User: My target is carbon monoxide dehydrogenase from Pseudomonadota, with this sequence: MKFSGAFTVPAPREAVYDRLADADFFASCVDGVHDLTAVGDGRYTATLETRIAYIKFKFAVEVSFVEQVAPKRIVAKAEGTPIGVVGRLTSTAAATLTEAGDATAVTYEIDVALAGKLGSIGQPVLKAKAKEMEKSFVKNLGDKFSAGPAVSADPADSRSEAQA

The starting design is a 76-residue minibinder: MSLAERIEAAIREIEEFLASEEGRRALAKDDPAQGEDYREALRSLARKLKNPGPDADIIVEFAFSFLLPLRDRLRQ

In silico complex, binder last:
Amino acid sequence: MKFSGAFTVPAPREAVYDRLADADFFASCVDGVHDLTAVGDGRYTATLETRIAYIKFKFAVEVSFVEQVAPKRIVAKAEGTPIGVVGRLTSTAAATLTEAGDATAVTYEIDVALAGKLGSIGQPVLKAKAKEMEKSFVKNLGDKFSAGPAVSADPADSRSEAQA
Amino acid sequence: MSLAERIEAAIREIEEFLASEEGRRALAKDDPAQGEDYREALRSLARKLKNPGPDADIIVEFAFSFLLPLRDRLRQ
């Protein structure tokens, strides 16, 4: 099942790329991700706790960056195994970054598949959940760039820390 | 309650929710596009339950779990 979309980030393309390529930052934009651990060569493991149709699930997730062309393109693959039930979630996400003035236009394509007994819930249920996560990710990403101190100039450090 | 009884109850609950004015309002409350996705998901679950397979018990659980929060939004 495929999704695509676009959004604008109020930051320069290189800054946006660096953040999207940073696994800790990326994970911070995904609701319910914790225990992110680097396992080498652009690969990570994590735990995702999420709700599908308000039923709580916990997934063991492995993510790998499969293409990085700085500062304009990132492709990642994810595999999730639900804990305590038979199933498998797989995803490929591709993002392309272009300059839009002093901001960055991000266009993306996501391919998601759910297999096994959990996959019997069907494509429409999976689609509804995937769109919910996409909306939340875009909001979290935008909030972090709008609220971040990434563009603040350092105040002059001439301010005296005179010893008492 | 038997699985067959639960299947029939789930179908009835979905169809009544989708046909009701309260259900239509609940699905349209925040985002019309998302409401349409939820409507499609509920219709898909009902269709699967009308032709039940080996995973009908899981599908029944998803159907009721989908409906509960939507109904709670109406009570608020």

Where does it sit?

Expert: It covers a helical stretch of the target from Lys117 to Lys135, where lysines flank a nonpolar middle, and a neighbouring patch from Ile52 to Phe57. The binder's third helix lies along the former, and its fourth reaches the latter. All structures and binding changes here are computed predictions, not laboratory measurements.

User: What does arginine in place of the binder's Lys48 do?

Expert: It is predicted to weaken binding. Lys48, in helix 3, only grazes the target's Ser120, Ile121 and Gly122, and the mutant has no reliable pose. Arginine keeps the charge, so shape may matter. The starting design remains the incumbent, the best so far.

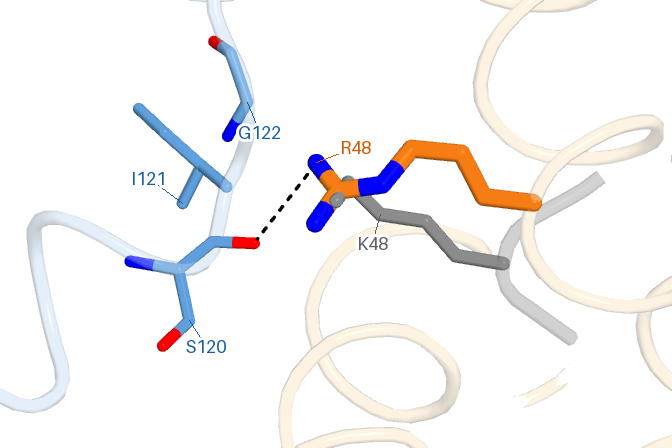
Arginine (orange) in place of Lys48 (gray), with the target's Ser120, Ile121 and Gly122 (blue). These views use one predicted model apiece and draw its polar contacts as dashes; the discussion ignores those that don't recur across predictions.

User: And phenylalanine in place of Pro69?

Expert: That mutant comes out far ahead in the prediction and becomes the incumbent. In helix 4, proline touches the target's Tyr54, while phenylalanine covers Ala53 too. The binder's Ser65 gains a hydrogen bond to Tyr54's backbone, and its Lys48 and Glu61 settle against the target's Ser120 and Ile55, respectively. The ring probably buries more surface, and removing proline may steady the helix.

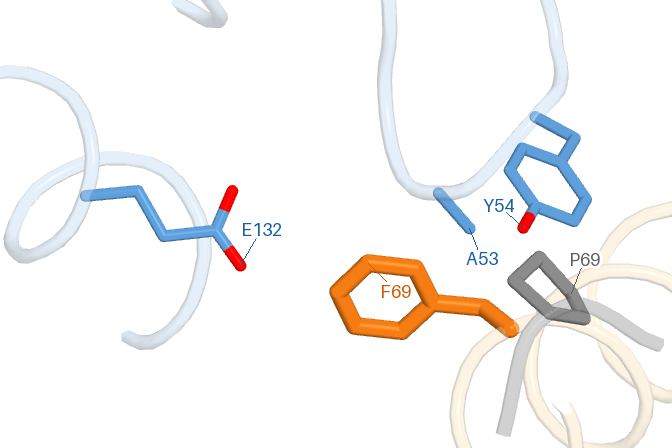
Phenylalanine in place of Pro69, with the target's Ala53, Tyr54 and Glu132.

User: What about glutamate in place of Leu45?

Expert: Predicted binding weakens sharply. Leu45, in helix 3, rests on the target's Val125, and the mutant cannot be placed confidently. Burying a charge against valine is probably costly.

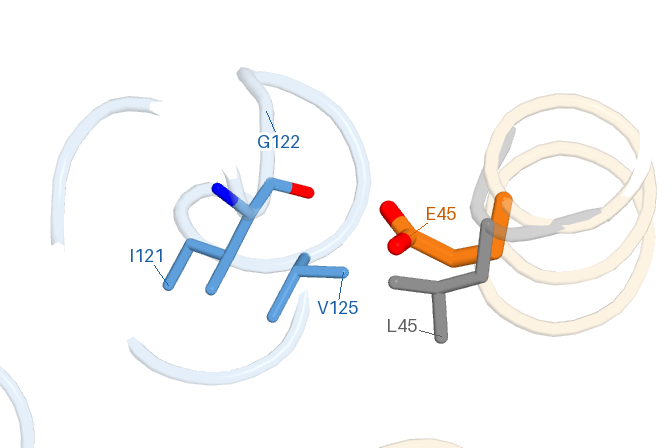
Glutamate in place of Leu45, overlaid on the incumbent's pose, with the target's Ile121, Gly122 and Val125.

User: Aspartate in place of Gln34?

Expert: It falls far behind in the prediction. Gln34, in helix 3, only brushes the target's Glu132 and Lys135, whereas aspartate forms salt bridges with its Lys131 and Lys135. The binder's Asp37 also gains one with Lys131. However, its Tyr38 and Ser65 lose their hydrogen bonds to the target, and its Phe66 leaves the target's Val125. These losses seem to outweigh the new charge pairs.

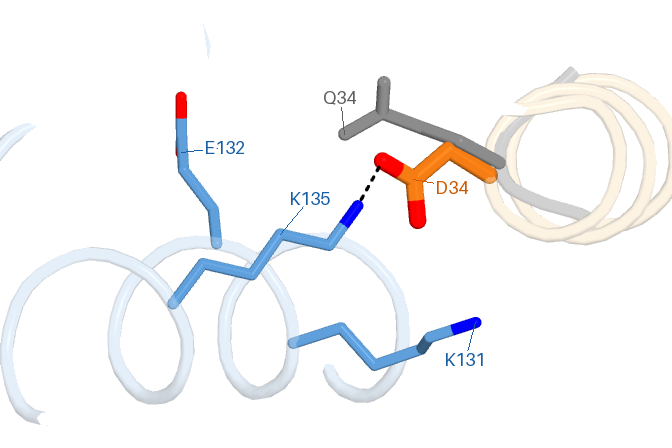
Aspartate in place of Gln34, with the target's Lys131, Glu132 and Lys135.

User: How does proline in place of Asp57 fare?

Expert: The prediction is about level, so the incumbent stays. This helix 4 aspartate forms a salt bridge with the target's Lys117, while proline makes no lasting contact, suggesting the bridge is dispensable.

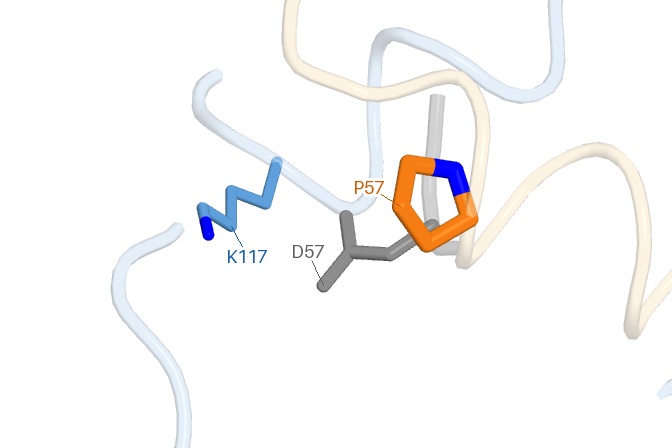
Proline in place of the binder's Asp57, with the target's Lys117.

User: And aspartate in place of Ser44?

Expert: This swap is predicted to weaken binding greatly. Either residue touches the target's Pro124 from helix 3, but the binder's Lys48, Ser65 and Phe66 lose their respective contacts with the target's Ser120, Tyr54 backbone and Val125. A larger, charged group may sit poorly against proline and shift the binder.

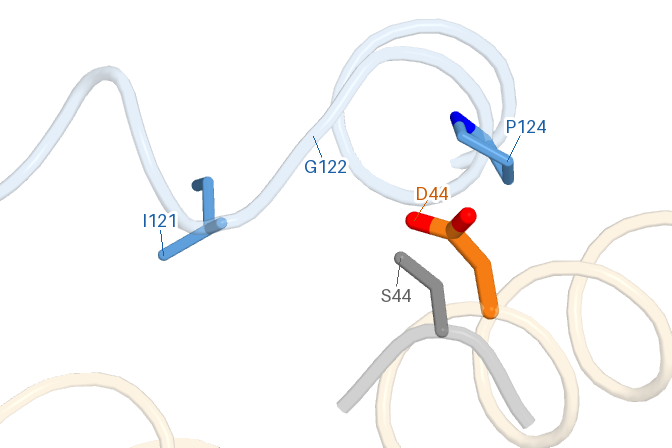
Aspartate in place of Ser44, with the target's Ile121, Gly122 and Pro124.

User: What happens with glutamate in place of Lys48?

Expert: The mutant comes out far behind in the prediction. The incumbent's lysine lies against the target's Ser120, and glutamate yields no dependable pose. Since arginine also loses, both lysine's charge and its slender shape may count.

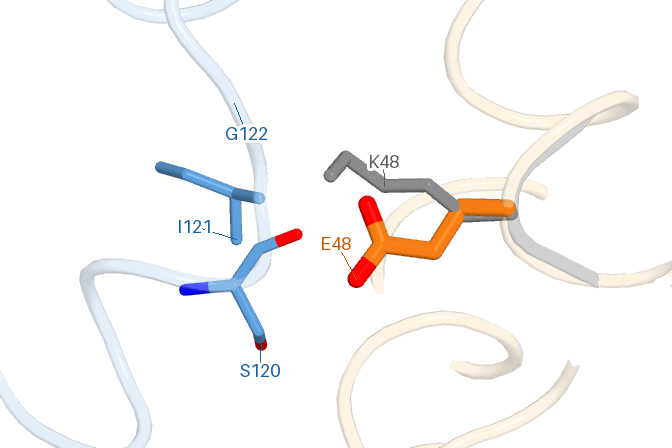
Glutamate in place of Lys48, overlaid on the incumbent's pose, with the target's Ser120, Ile121 and Gly122.

User: Isoleucine in place of Phe62?

Expert: It is predicted to strengthen binding and is carried forward. From helix 4, phenylalanine meets the target's Ile52, Ile55, Phe57 and Ile121, while isoleucine keeps only Ile55 and Ile121. The binder's Lys48 also leaves the target's Ser120, and its Phe66 leaves Val125. A smaller nonpolar group may fit more easily, but the contacts don't explain the gain.

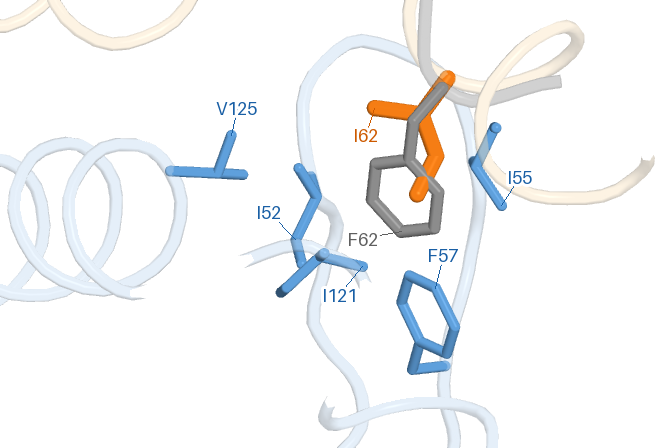
Isoleucine in place of Phe62, with the target's Ile52, Ile55, Phe57, Ile121 and Val125.

User: What about isoleucine in place of Ser44?

Expert: Binding is predicted to be much weaker. Serine sits against the target's Pro124, and with isoleucine the pose becomes uncertain. Together with the aspartate result, this suggests there is room only for a small side chain.

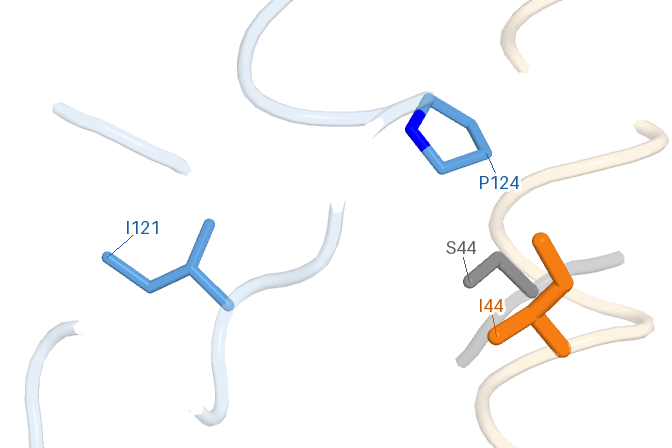
Isoleucine in place of Ser44, with the target's Ile121 and Pro124.

User: And tryptophan in place of Phe66?

Expert: The prediction puts it far behind. Phe66, in helix 4, now touches the target's Ala53, and the mutant finds no convincing placement. The double ring may be too bulky here.

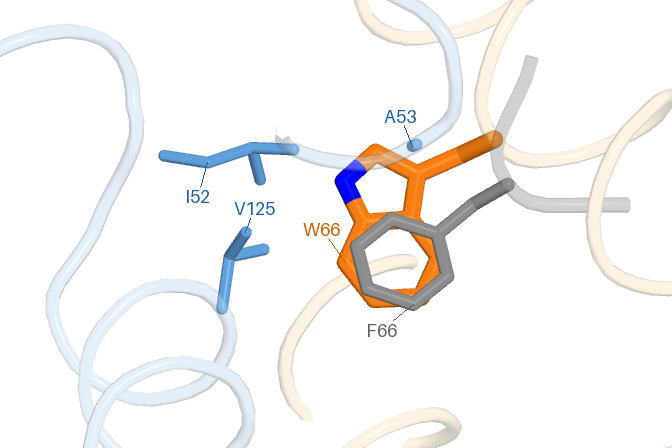
Tryptophan in place of Phe66, with the target's Ile52, Ala53 and Val125.

User: Tyrosine in place of the binder's Asp57?

Expert: That greatly weakens predicted binding. Aspartate pairs with the target's Lys117, while the mutant has no trustworthy pose. Proline gives up that pairing harmlessly, so tyrosine's bulk is the likelier problem.

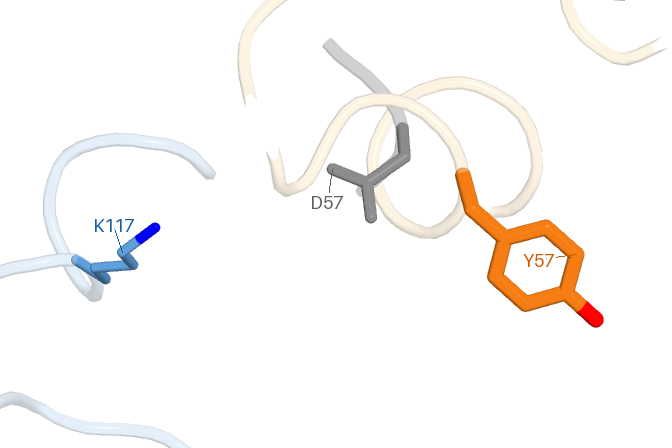
Tyrosine in place of Asp57, with the target's Lys117.

User: How about tyrosine in place of Leu68?

Expert: It trails the incumbent by a wide margin in the prediction. Both side chains lean on the target's Tyr54 from helix 4, so the contacts leave the drop unexplained.

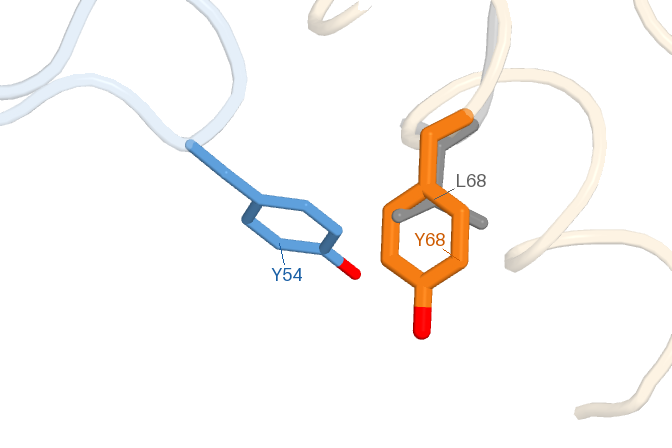
Tyrosine in place of Leu68, with the target's Tyr54.

User: Glutamate in place of Arg43?

Expert: Predicted binding is essentially unchanged, and the swap is not kept. Neither residue holds a contact with the target from this helix 3 position, which may be why reversing the charge is tolerated, although the binder's Ile62 loses touch with the target's Ile55.

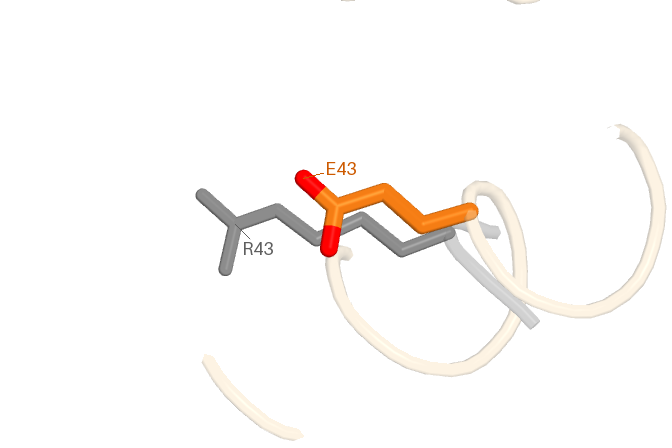
Glutamate in place of Arg43, with no target residue near enough to draw.

User: What does histidine in place of Gln34 do?

Expert: It comes out far behind in the prediction. In this incumbent, glutamine hydrogen-bonds to the target's Lys135, whereas histidine lies against its Lys131 and Glu132. As aspartate also loses, glutamine's flexible, neutral amide may suit this charged edge best.

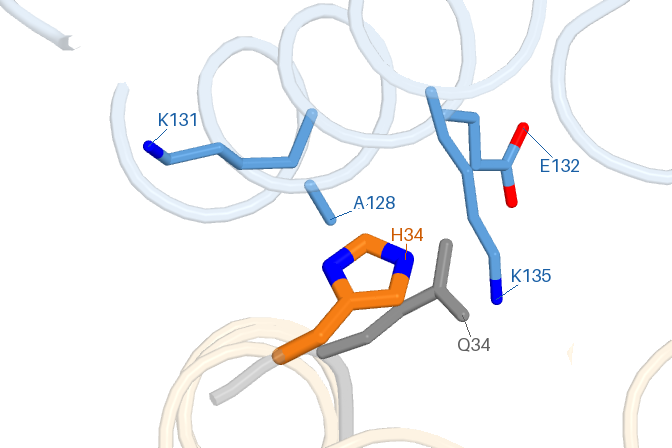
Histidine in place of Gln34, with the target's Ala128, Lys131, Glu132 and Lys135.

User: And phenylalanine in place of Ile58?

Expert: This mutant comes out ahead in the prediction and takes over as incumbent. Isoleucine, in helix 4, touches the target's Lys117, and the ring reaches its Phe57 and Ile121 as well. The binder's Asp55 loses its salt bridge with Lys117, and its Ile62 leaves Ile121, but the broader nonpolar contact plausibly outweighs both.

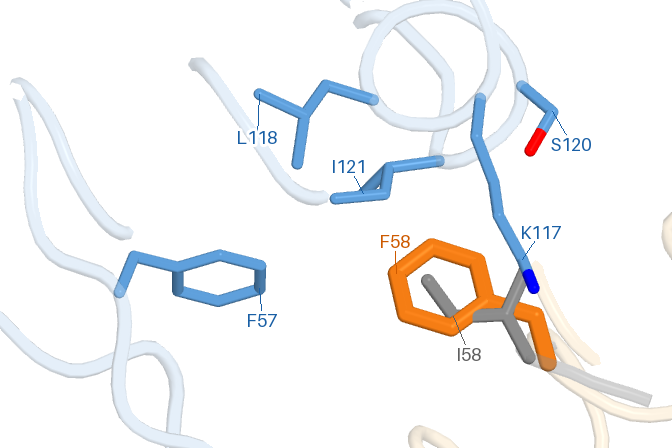
Phenylalanine in place of Ile58, with the target's Phe57, Lys117, Leu118, Ser120 and Ile121.

User: Tryptophan in place of Asp72?

Expert: It is predicted to weaken binding severely. Asp72, in helix 4, rests against the target's Tyr54 and hydrogen-bonds to it, while tryptophan hardly meets it. Losing that bond probably costs more than the binder's Asp37 gains by settling against the target's Lys127.

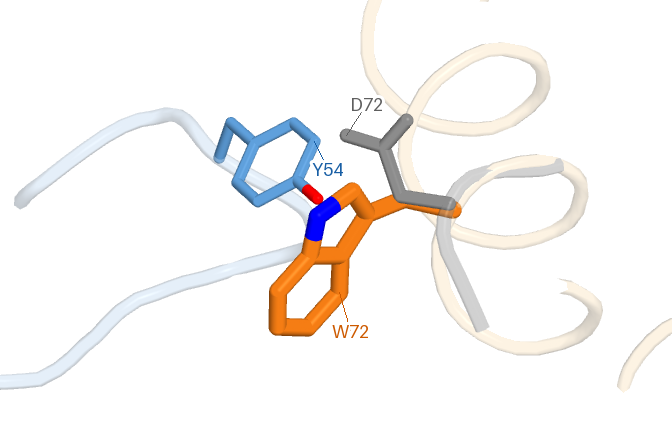
Tryptophan in place of Asp72, with the target's Tyr54.

User: Which design is best overall?

Expert: The one with phenylalanine in place of Pro69, isoleucine in place of Phe62 and phenylalanine in place of Ile58. It has a confidently modelled interface and comes out far ahead of the start in the prediction: MSLAERIEAAIREIEEFLASEEGRRALAKDDPAQGEDYREALRSLARKLKNPGPDADFIVEIAFSFLLFLRDRLRQ

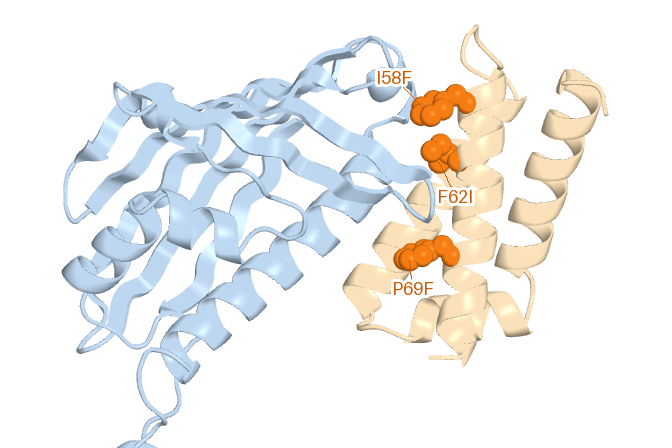
The final complex, with the target pale blue, the binder pale orange and the changed side chains as orange spheres.

User: So what does this target want from a binder?

Expert: The predictions favor a closely fitted nonpolar face on helix 4. Phenylalanine at binder position 69 covers the target's Ala53 and Tyr54, another at 58 meets its Phe57, Lys117 and Ile121, and the smaller isoleucine at 62 touches its Ile55. The binder's Phe66 and Leu68 extend that face, while its Ser65 and Asp72 hydrogen-bond to the target's Tyr54.

On helix 3, they favor a small serine at 44 against the target's Pro124, leucine at 45 against its Val125, lysine at 48 by its Ser120 backbone, and glutamine at 34. At the rim, the binder's Asp31 and Asp37 pair with target lysines and its Tyr38 hydrogen-bonds to the target's Glu132, though no swap tests these directly.

The predictions argue against extra bulk at binder positions 44, 57, 66, 68 and 72, and against acidic side chains at 34, 44, 45 and 48, even though the site is rich in lysine.